Researcher: The target is a bacterial shikimate kinase: MKNVVLVGFMGTGKTTVGAALSEALGMTQIDLDEEIVRREGKSIPALFAEQGEPYFRDAESKYLADLLEHGPCILTTGGGVVLRPQNVEVMVQKGLVVALSASEEELIKRLENDTGRPLLAGGVAQRVRTLLAERAGAYDFAPIQIDTTGKSLTAIVEEIKGLLVENETGGED

The starting design is a 75-residue minibinder: QPLPELSKEEEKIFRNLVRAVKKRAKKKYGSDEIVNDPDARKIIKEMAKAMAKQGKEGPEAIEKMVDAFFDLLAR

The two are predicted to dock like this:
Amino acid sequence: MKNVVLVGFMGTGKTTVGAALSEALGMTQIDLDEEIVRREGKSIPALFAEQGEPYFRDAESKYLADLLEHGPCILTTGGGVVLRPQNVEVMVQKGLVVALSASEEELIKRLENDTGRPLLAGGVAQRVRTLLAERAGAYDFAPIQIDTTGKSLTAIVEEIKGLLVENETGGED
Amino acid sequence: QPLPELSKEEEKIFRNLVRAVKKRAKKKYGSDEIVNDPDARKIIKEMAKAMAKQGKEGPEAIEKMVDAFFDLLAR
């Protein structure tokens, strides 16, 4: 079984889908950000503050490559991991990449509901719009594209499972 | 308002970070409401503590940390 790499914008359900896939496939789920924190012994904000962004990005690349070399796992990633071409290359070479997406309207609803905080509709909506524009096309490289809008978790997991079978020989042949 | 989990130095840096984040968020998103988000405030507190530990508190250090904050938000 190859590694499965979940990429996508915030609020697309990477962690939830990853957990369900882990159960359905019997594969260990690892979150790259949590692994960075564990291996570095400090939070990501502290890493940026104490070591700088270039250090964090280098650690991110190093641990990504290491985790994918020593799989198989289901790897959930931060939304910015795809911005380095070397990371994209490693993910495609060593795993089957699944990009999760959702409509702008759905992402806004999920973020507003997920927090339980007072309505910040103007602020949340504009944040989502701005960040989606900044990330346009960033996930297009993934061979498996899953629009999660309006789909149950079960439907999403079954869709991914079917596509993993189709793509299990990707890059090895 | 007092922030009992922060020292006086950390609190000063935190307040300067919040002010700078507000200004940039207003320009970037048309709203500074992000500074009211509990998760965002937690990140800013961690950044303030780290800056204080390194003795960094000048305007240039603040702006560099604000850059990092928005990079983290975009993750």

Where does it sit?

Modeller: Its second and third helices lie against the target's Ile44, Pro45 and Phe48, with its terminal Arg75 pairing with target Asp33 and Glu60. Its first helix and the following loop meet the target between Arg117 and Glu134. All structures and binding changes here are computed predictions, not measurements.

Researcher: Call the running best the reference. Does A68N improve affinity?

Modeller: Yes, predicted affinity improves greatly. Ala68, in the binder's third helix, rests against target Phe48, whereas Asn68 hydrogen-bonds to that residue's backbone. The small amide plausibly helps by offering a polar partner that a methyl group cannot. This candidate becomes the reference.

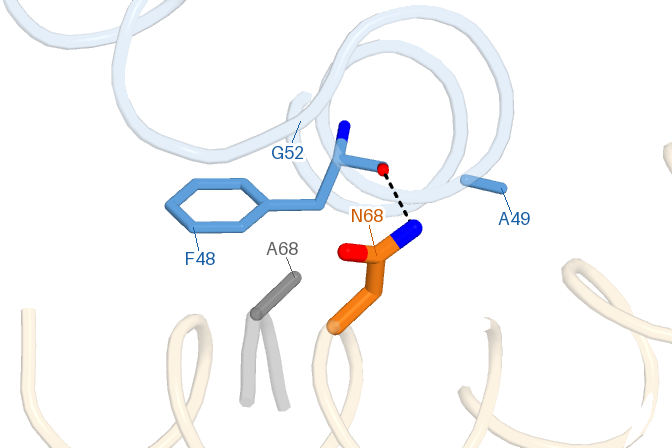
A68N beside target Phe48, Ala49 and Gly52, with the old side chain gray, the new one orange and target residues blue. These views use one predicted model apiece and draw its polar contacts as dashes; the description keeps to bonds found in a majority of the models.

Researcher: Give a verdict on I34V: tighter, looser or the same?

Modeller: About the same in the prediction, so Ile34 stays. This binder loop residue grazes target Arg127, and the shorter valine grazes target Leu119 and Ala121 instead, apparently trading one marginal contact for another.

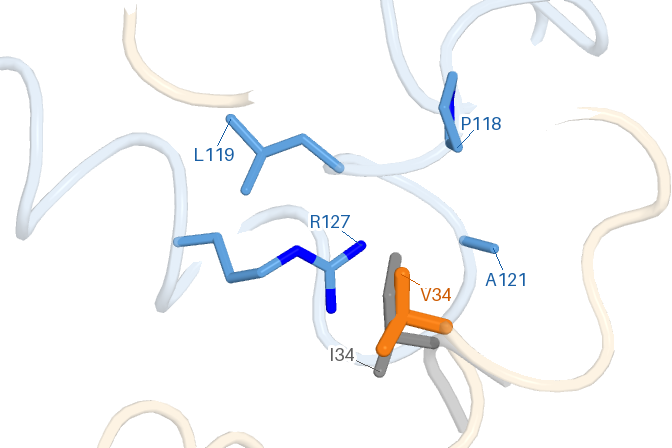
I34V with target Pro118, Leu119, Ala121 and Arg127.

Researcher: Gain, loss or no change from D37V?

Modeller: A predicted loss, so it is dropped. In the reference, the binder's loop residue Asp37 lies against target Pro118, while valine only brushes target Arg117. Losing that packing, along with a negative charge near the target's arginines, may explain the cost.

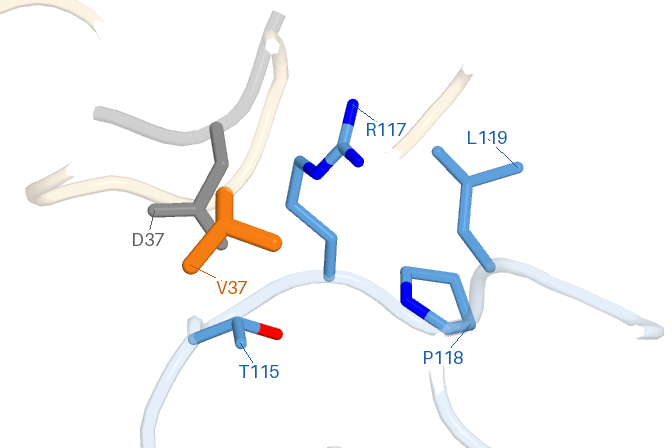
D37V near target Arg117, Pro118 and Leu119.

Researcher: Is I34V/E46T/N68H/L73P a stronger or weaker binder than the reference?

Modeller: Weaker, as modelled, and none is kept. Binder Val34 and Pro73 settle against target Leu119, and binder Thr46 against target Ala46. However, binder His68 touches target Phe48 without the backbone hydrogen bond, and proline may strain the third helix. Either could outweigh the added packing, but the effects cannot be separated.

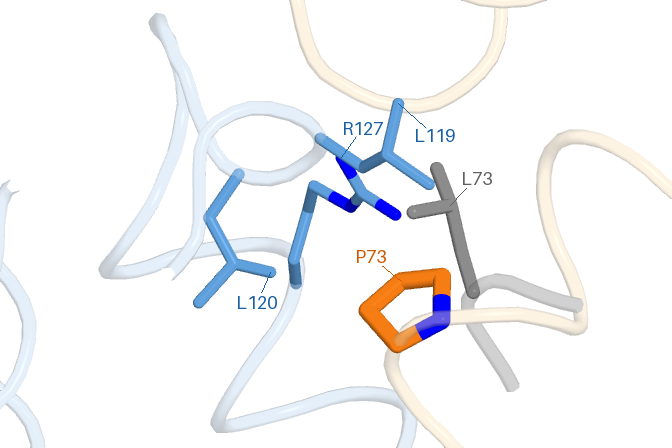
L73P with target Leu119, Leu120 and Arg127.

Researcher: Would you say L72V/L73V/A74V/R75E outperforms the reference?

Modeller: No, it is predicted to underperform by a wide margin, so the reference stands. Binder Arg75 forms a salt bridge with target Asp33 and lies along target Ile44, Phe48 and Phe56; glutamate pairs with target Arg57 and Arg135 instead. Binder Val72 loses target Ile44, Val73 remains peripheral, and Val74 trades a backbone hydrogen bond to target Arg135 for contact with target Leu131. The charge reversal is a plausible culprit, though not an isolated one.

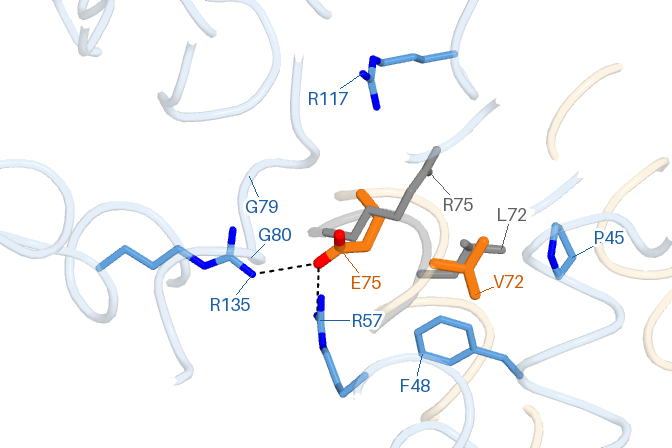
R75E and L72V, with the old binder laid onto the new pose, near target Pro45, Phe48, Arg57 and Arg135.

Researcher: Does L72A improve affinity?

Modeller: No, computed affinity is steady, and Leu72 stays. From the binder's third helix, leucine covers target Ile44, Pro45 and Phe48, while alanine reaches only Phe48. The extra hydrophobic bulk seems to matter less than its contacts suggest.

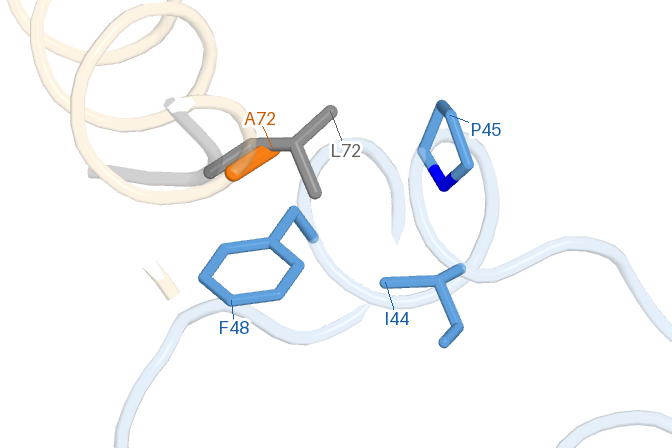
L72A against target Ile44, Pro45 and Phe48.

Researcher: Your verdict on D37E: tighter, looser or the same?

Modeller: Tighter, by prediction. Binder Asp37 rests on target Pro118, whereas Glu37 lies against target Arg117 and forms a salt bridge with target Arg127. The charge is unchanged, so the benefit probably comes from the reach of one more methylene. D37E joins A68N in the reference.

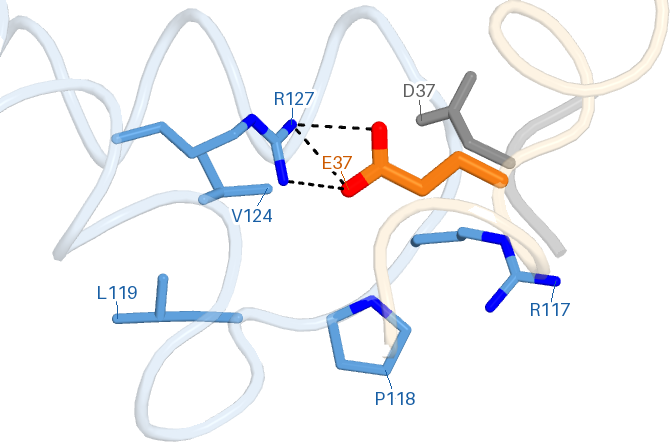
D37E among target Arg117, Pro118 and Arg127.

Researcher: Gain, loss or no change from N36E/E37D/E46D/N68F?

Modeller: A large predicted loss, and all are discarded. In the binder's loop, position 36 loses its backbone hydrogen bond to target Arg117, and position 37 its salt bridge to target Arg127. Position 46 stays marginal. Binder Phe68 exchanges the hydrogen bond for packing against target Ile44, Phe48 and Phe56, and the binder shifts. The new hydrophobic contact apparently cannot make up for the other changes.

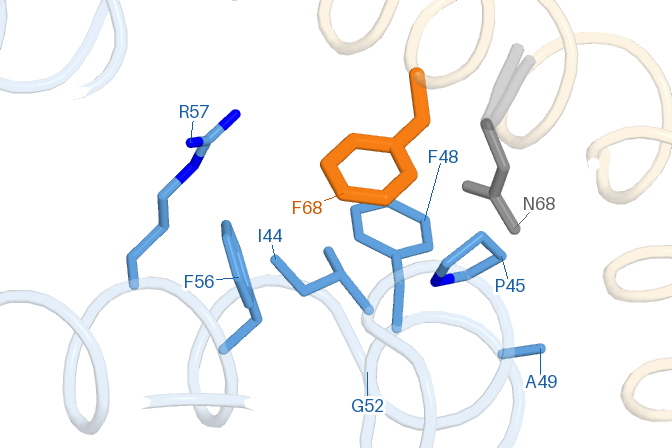
N68F with target Ile44, Phe48 and Phe56.

Researcher: Is Y29F/Q54A/D71P/L73I stronger or weaker than the reference?

Modeller: Much weaker in the prediction, so nothing carries forward. Binder position 29 swaps target Gln126 for Leu131, Ala54 loses a faint contact with target Glu50, and Ile73 only skims target Arg127. Binder Pro71 keeps target Glu53 but loses Phe48, and the hydrogen bonds from binder Asn68 and Ala74 disappear. Proline lacks the backbone NH that a helix needs, so I suspect it disturbs the third helix, though it is not tested alone.

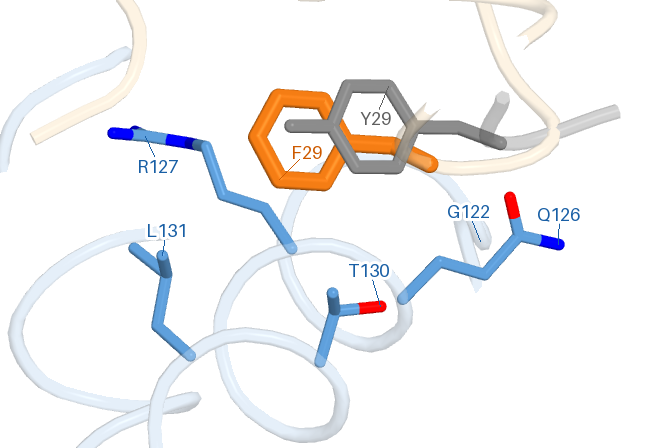
Y29F beside target Gln126, Arg127, Thr130 and Leu131.

Researcher: Is it fair to say D71T outperforms the reference?

Modeller: No, it is expected to bind less well, and Asp71 stays. Both residues contact target Phe48 and Glu53, and threonine even removes a like-charge pairing with Glu53, so the local contacts don't explain the result. Binder Arg75 does lose a backbone hydrogen bond to target Arg57, which may point to an indirect cost.

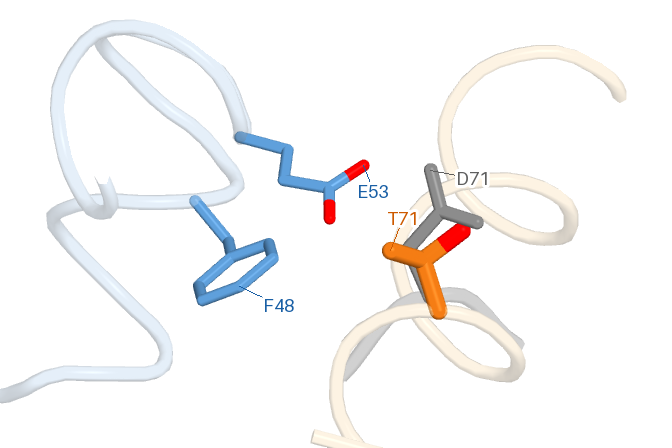
D71T next to target Phe48 and Glu53.

Researcher: Can you tell me whether N68L improves affinity?

Modeller: Predicted affinity drops, so Asn68 stays. Leucine nestles against target Ile44 and Phe48, but its side chain cannot hydrogen-bond to the backbone, and the binder moves. Together with the alanine, histidine and phenylalanine candidates, this suggests that a compact amide suits the spot better than packing alone.

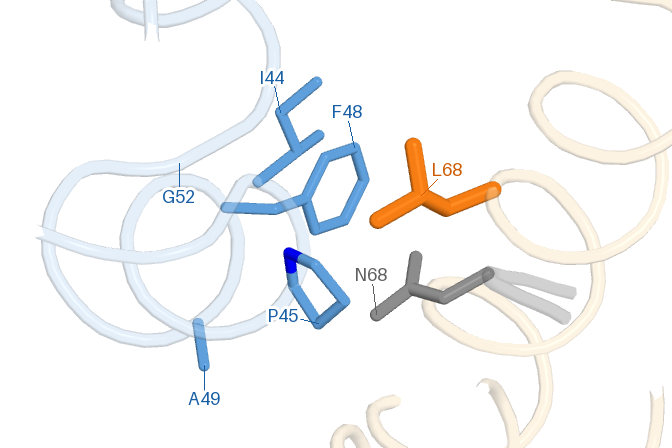
N68L with target Ile44, Pro45 and Phe48.

Researcher: Tighter, looser or the same with E37Q/Q54M/L72K/R75Q?

Modeller: Far looser, as computed, and it is set aside. The binder has no reliable placement, so there are no new contacts to read. The replacements neutralize its partners for target Arg127 and Asp33, put a charge where Leu72 meets a hydrophobic patch, and alter the peripheral Gln54. Several of these could contribute.

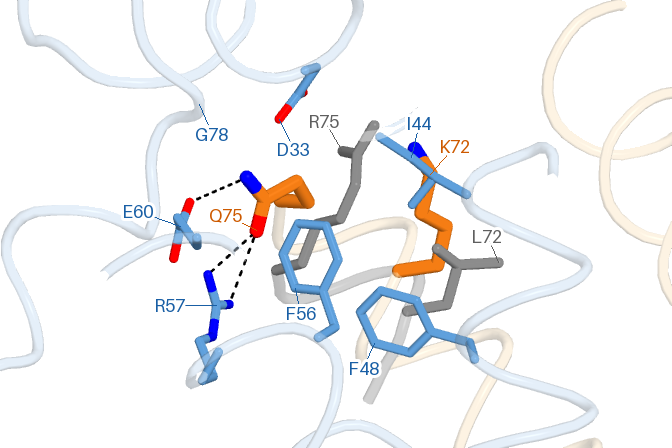
R75Q and L72K with target Asp33, Ile44, Phe48, Phe56 and Glu60.

Researcher: Gain, loss or no change from I34V, now with Glu37 in the binder?

Modeller: Essentially no predicted change, so the reference holds. Valine withdraws to the edge of target Arg127, where isoleucine makes fuller contact. Binder Leu73 now meets that arginine, perhaps compensating.

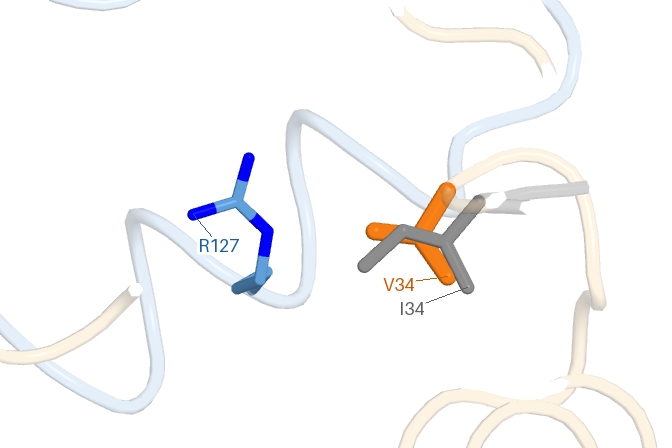
I34V beside target Arg127.

Researcher: Is E33M stronger or weaker than the reference?

Modeller: Neither; it is modelled as about on par and is not adopted. The binder's loop residue Glu33 leans on target Leu120, and methionine adds target Leu119. More hydrophobic contact with this loop seems to bring little.

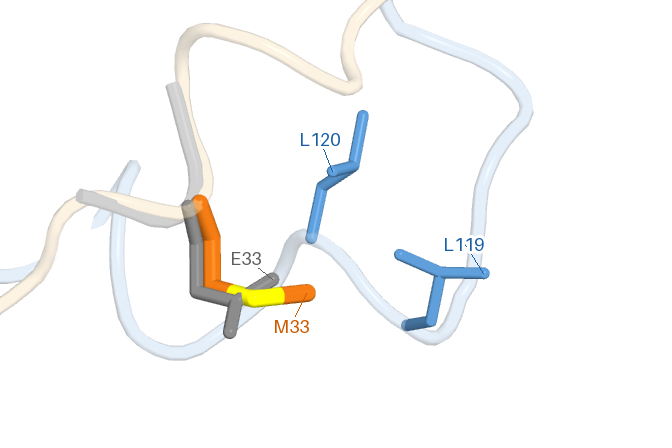
E33M against target Leu119 and Leu120.

Researcher: Does Y29F/E33D/I43T/A50G outperform the reference?

Modeller: Yes, it is predicted to bind better, and all four replacements enter the reference. Binder Asp33 forms a salt bridge with target Arg127 in place of glutamate's contact with target Leu120. In the first helix, Phe29 keeps target Arg127 and Thr130 and exchanges Gln126 for Leu131, a natural partner for a ring without a hydroxyl. In the second helix, Thr43 still meets target Pro45, and Gly50 remains marginal.

Binder Lys28 also gains a salt bridge to target Glu134, while Asn68 loses its hydrogen bond, so that bond seems dispensable here. No single replacement can take the credit, and Y29F also appears in a candidate that fares much worse.

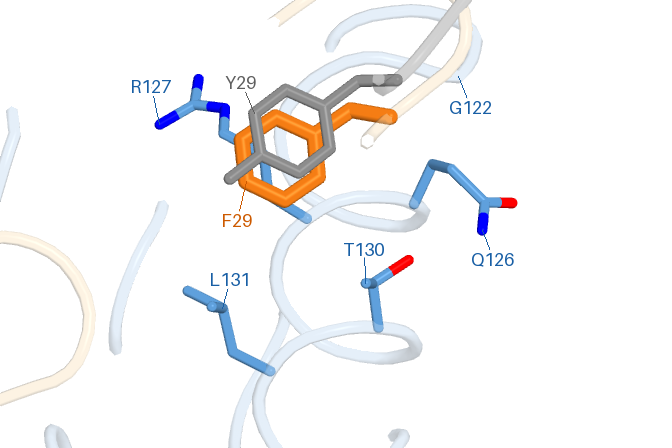
Y29F with target Gln126, Arg127, Thr130 and Leu131.

Researcher: Does M47L improve affinity?

Modeller: No, expected affinity is steady, and Met47 stays. Either side chain reaches target Pro45 from the binder's second helix, which suggests that both supply adequate hydrophobic cover.

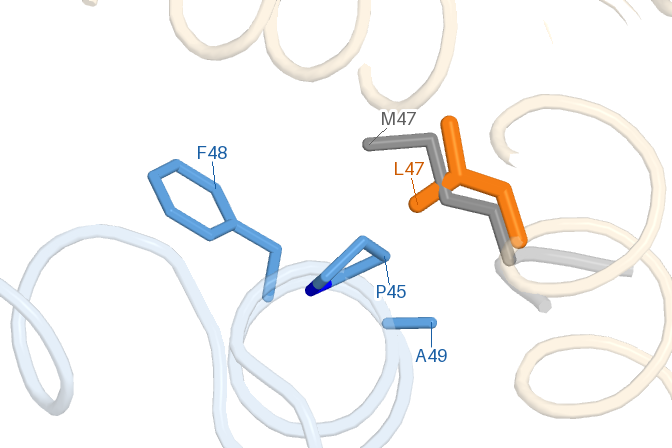
M47L near target Pro45, Phe48 and Ala49.

Researcher: Your verdict on Q54A: tighter, looser or the same?

Modeller: About the same, by prediction, so Gln54 stays. Alanine gives up most of glutamine's contact with target Glu50, while binder Lys56 gains a hydrogen bond to the backbone of target Ala49. The lost contact may be minor, or may be offset.

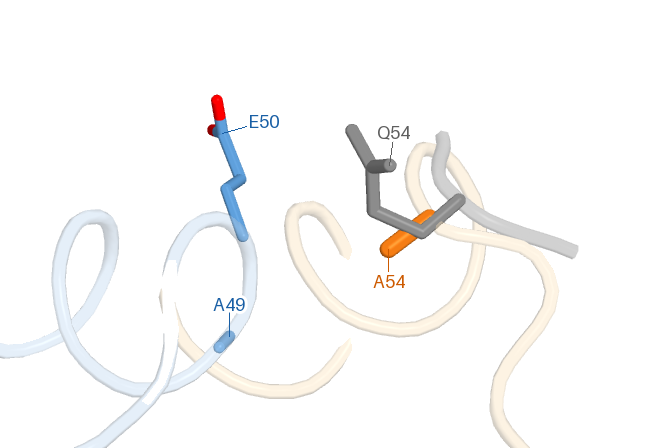
Q54A beside target Ala49 and Glu50.

Researcher: Which design is best overall?

Modeller: The one carrying Y29F/E33D/D37E/I43T/A50G/A68N, which has a confidently modelled interface and is predicted to bind far better than the start: QPLPELSKEEEKIFRNLVRAVKKRAKKKFGSDDIVNEPDARKTIKEMAKGMAKQGKEGPEAIEKMVDNFFDLLAR

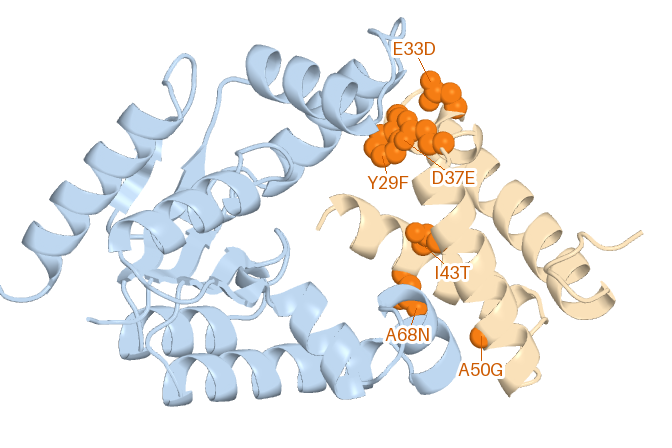
The final complex, with the target pale blue, the binder pale orange and side chains that differ from the start as orange spheres.

Researcher: What does this target want from a binder?

Modeller: The predictions favor acidic binder residues around target Arg127: glutamate at 37, supported by a single replacement, and aspartate at 33, supported only within a group. Nearby, binder Phe29 lies against target Leu131, and Lys28 pairs with target Glu134.

At the target's Ile44, Pro45 and Phe48 patch, they favor asparagine at binder position 68, with hydrophobic cover from Met47, Met65 and Leu72. At the binder's end, they favor keeping Asp71, which finally pairs with target Arg57, and probably Arg75, which bridges to target Asp33 and Glu60.

Binder positions 34, 47, 54 and 72 tolerate the single replacements tried. The predictions argue against bulky hydrophobic residues at 68 and against removing the acid at 37 or 71. With less certainty, since these come only in groups, they also disfavor proline in the third helix and the loss of arginine at 75.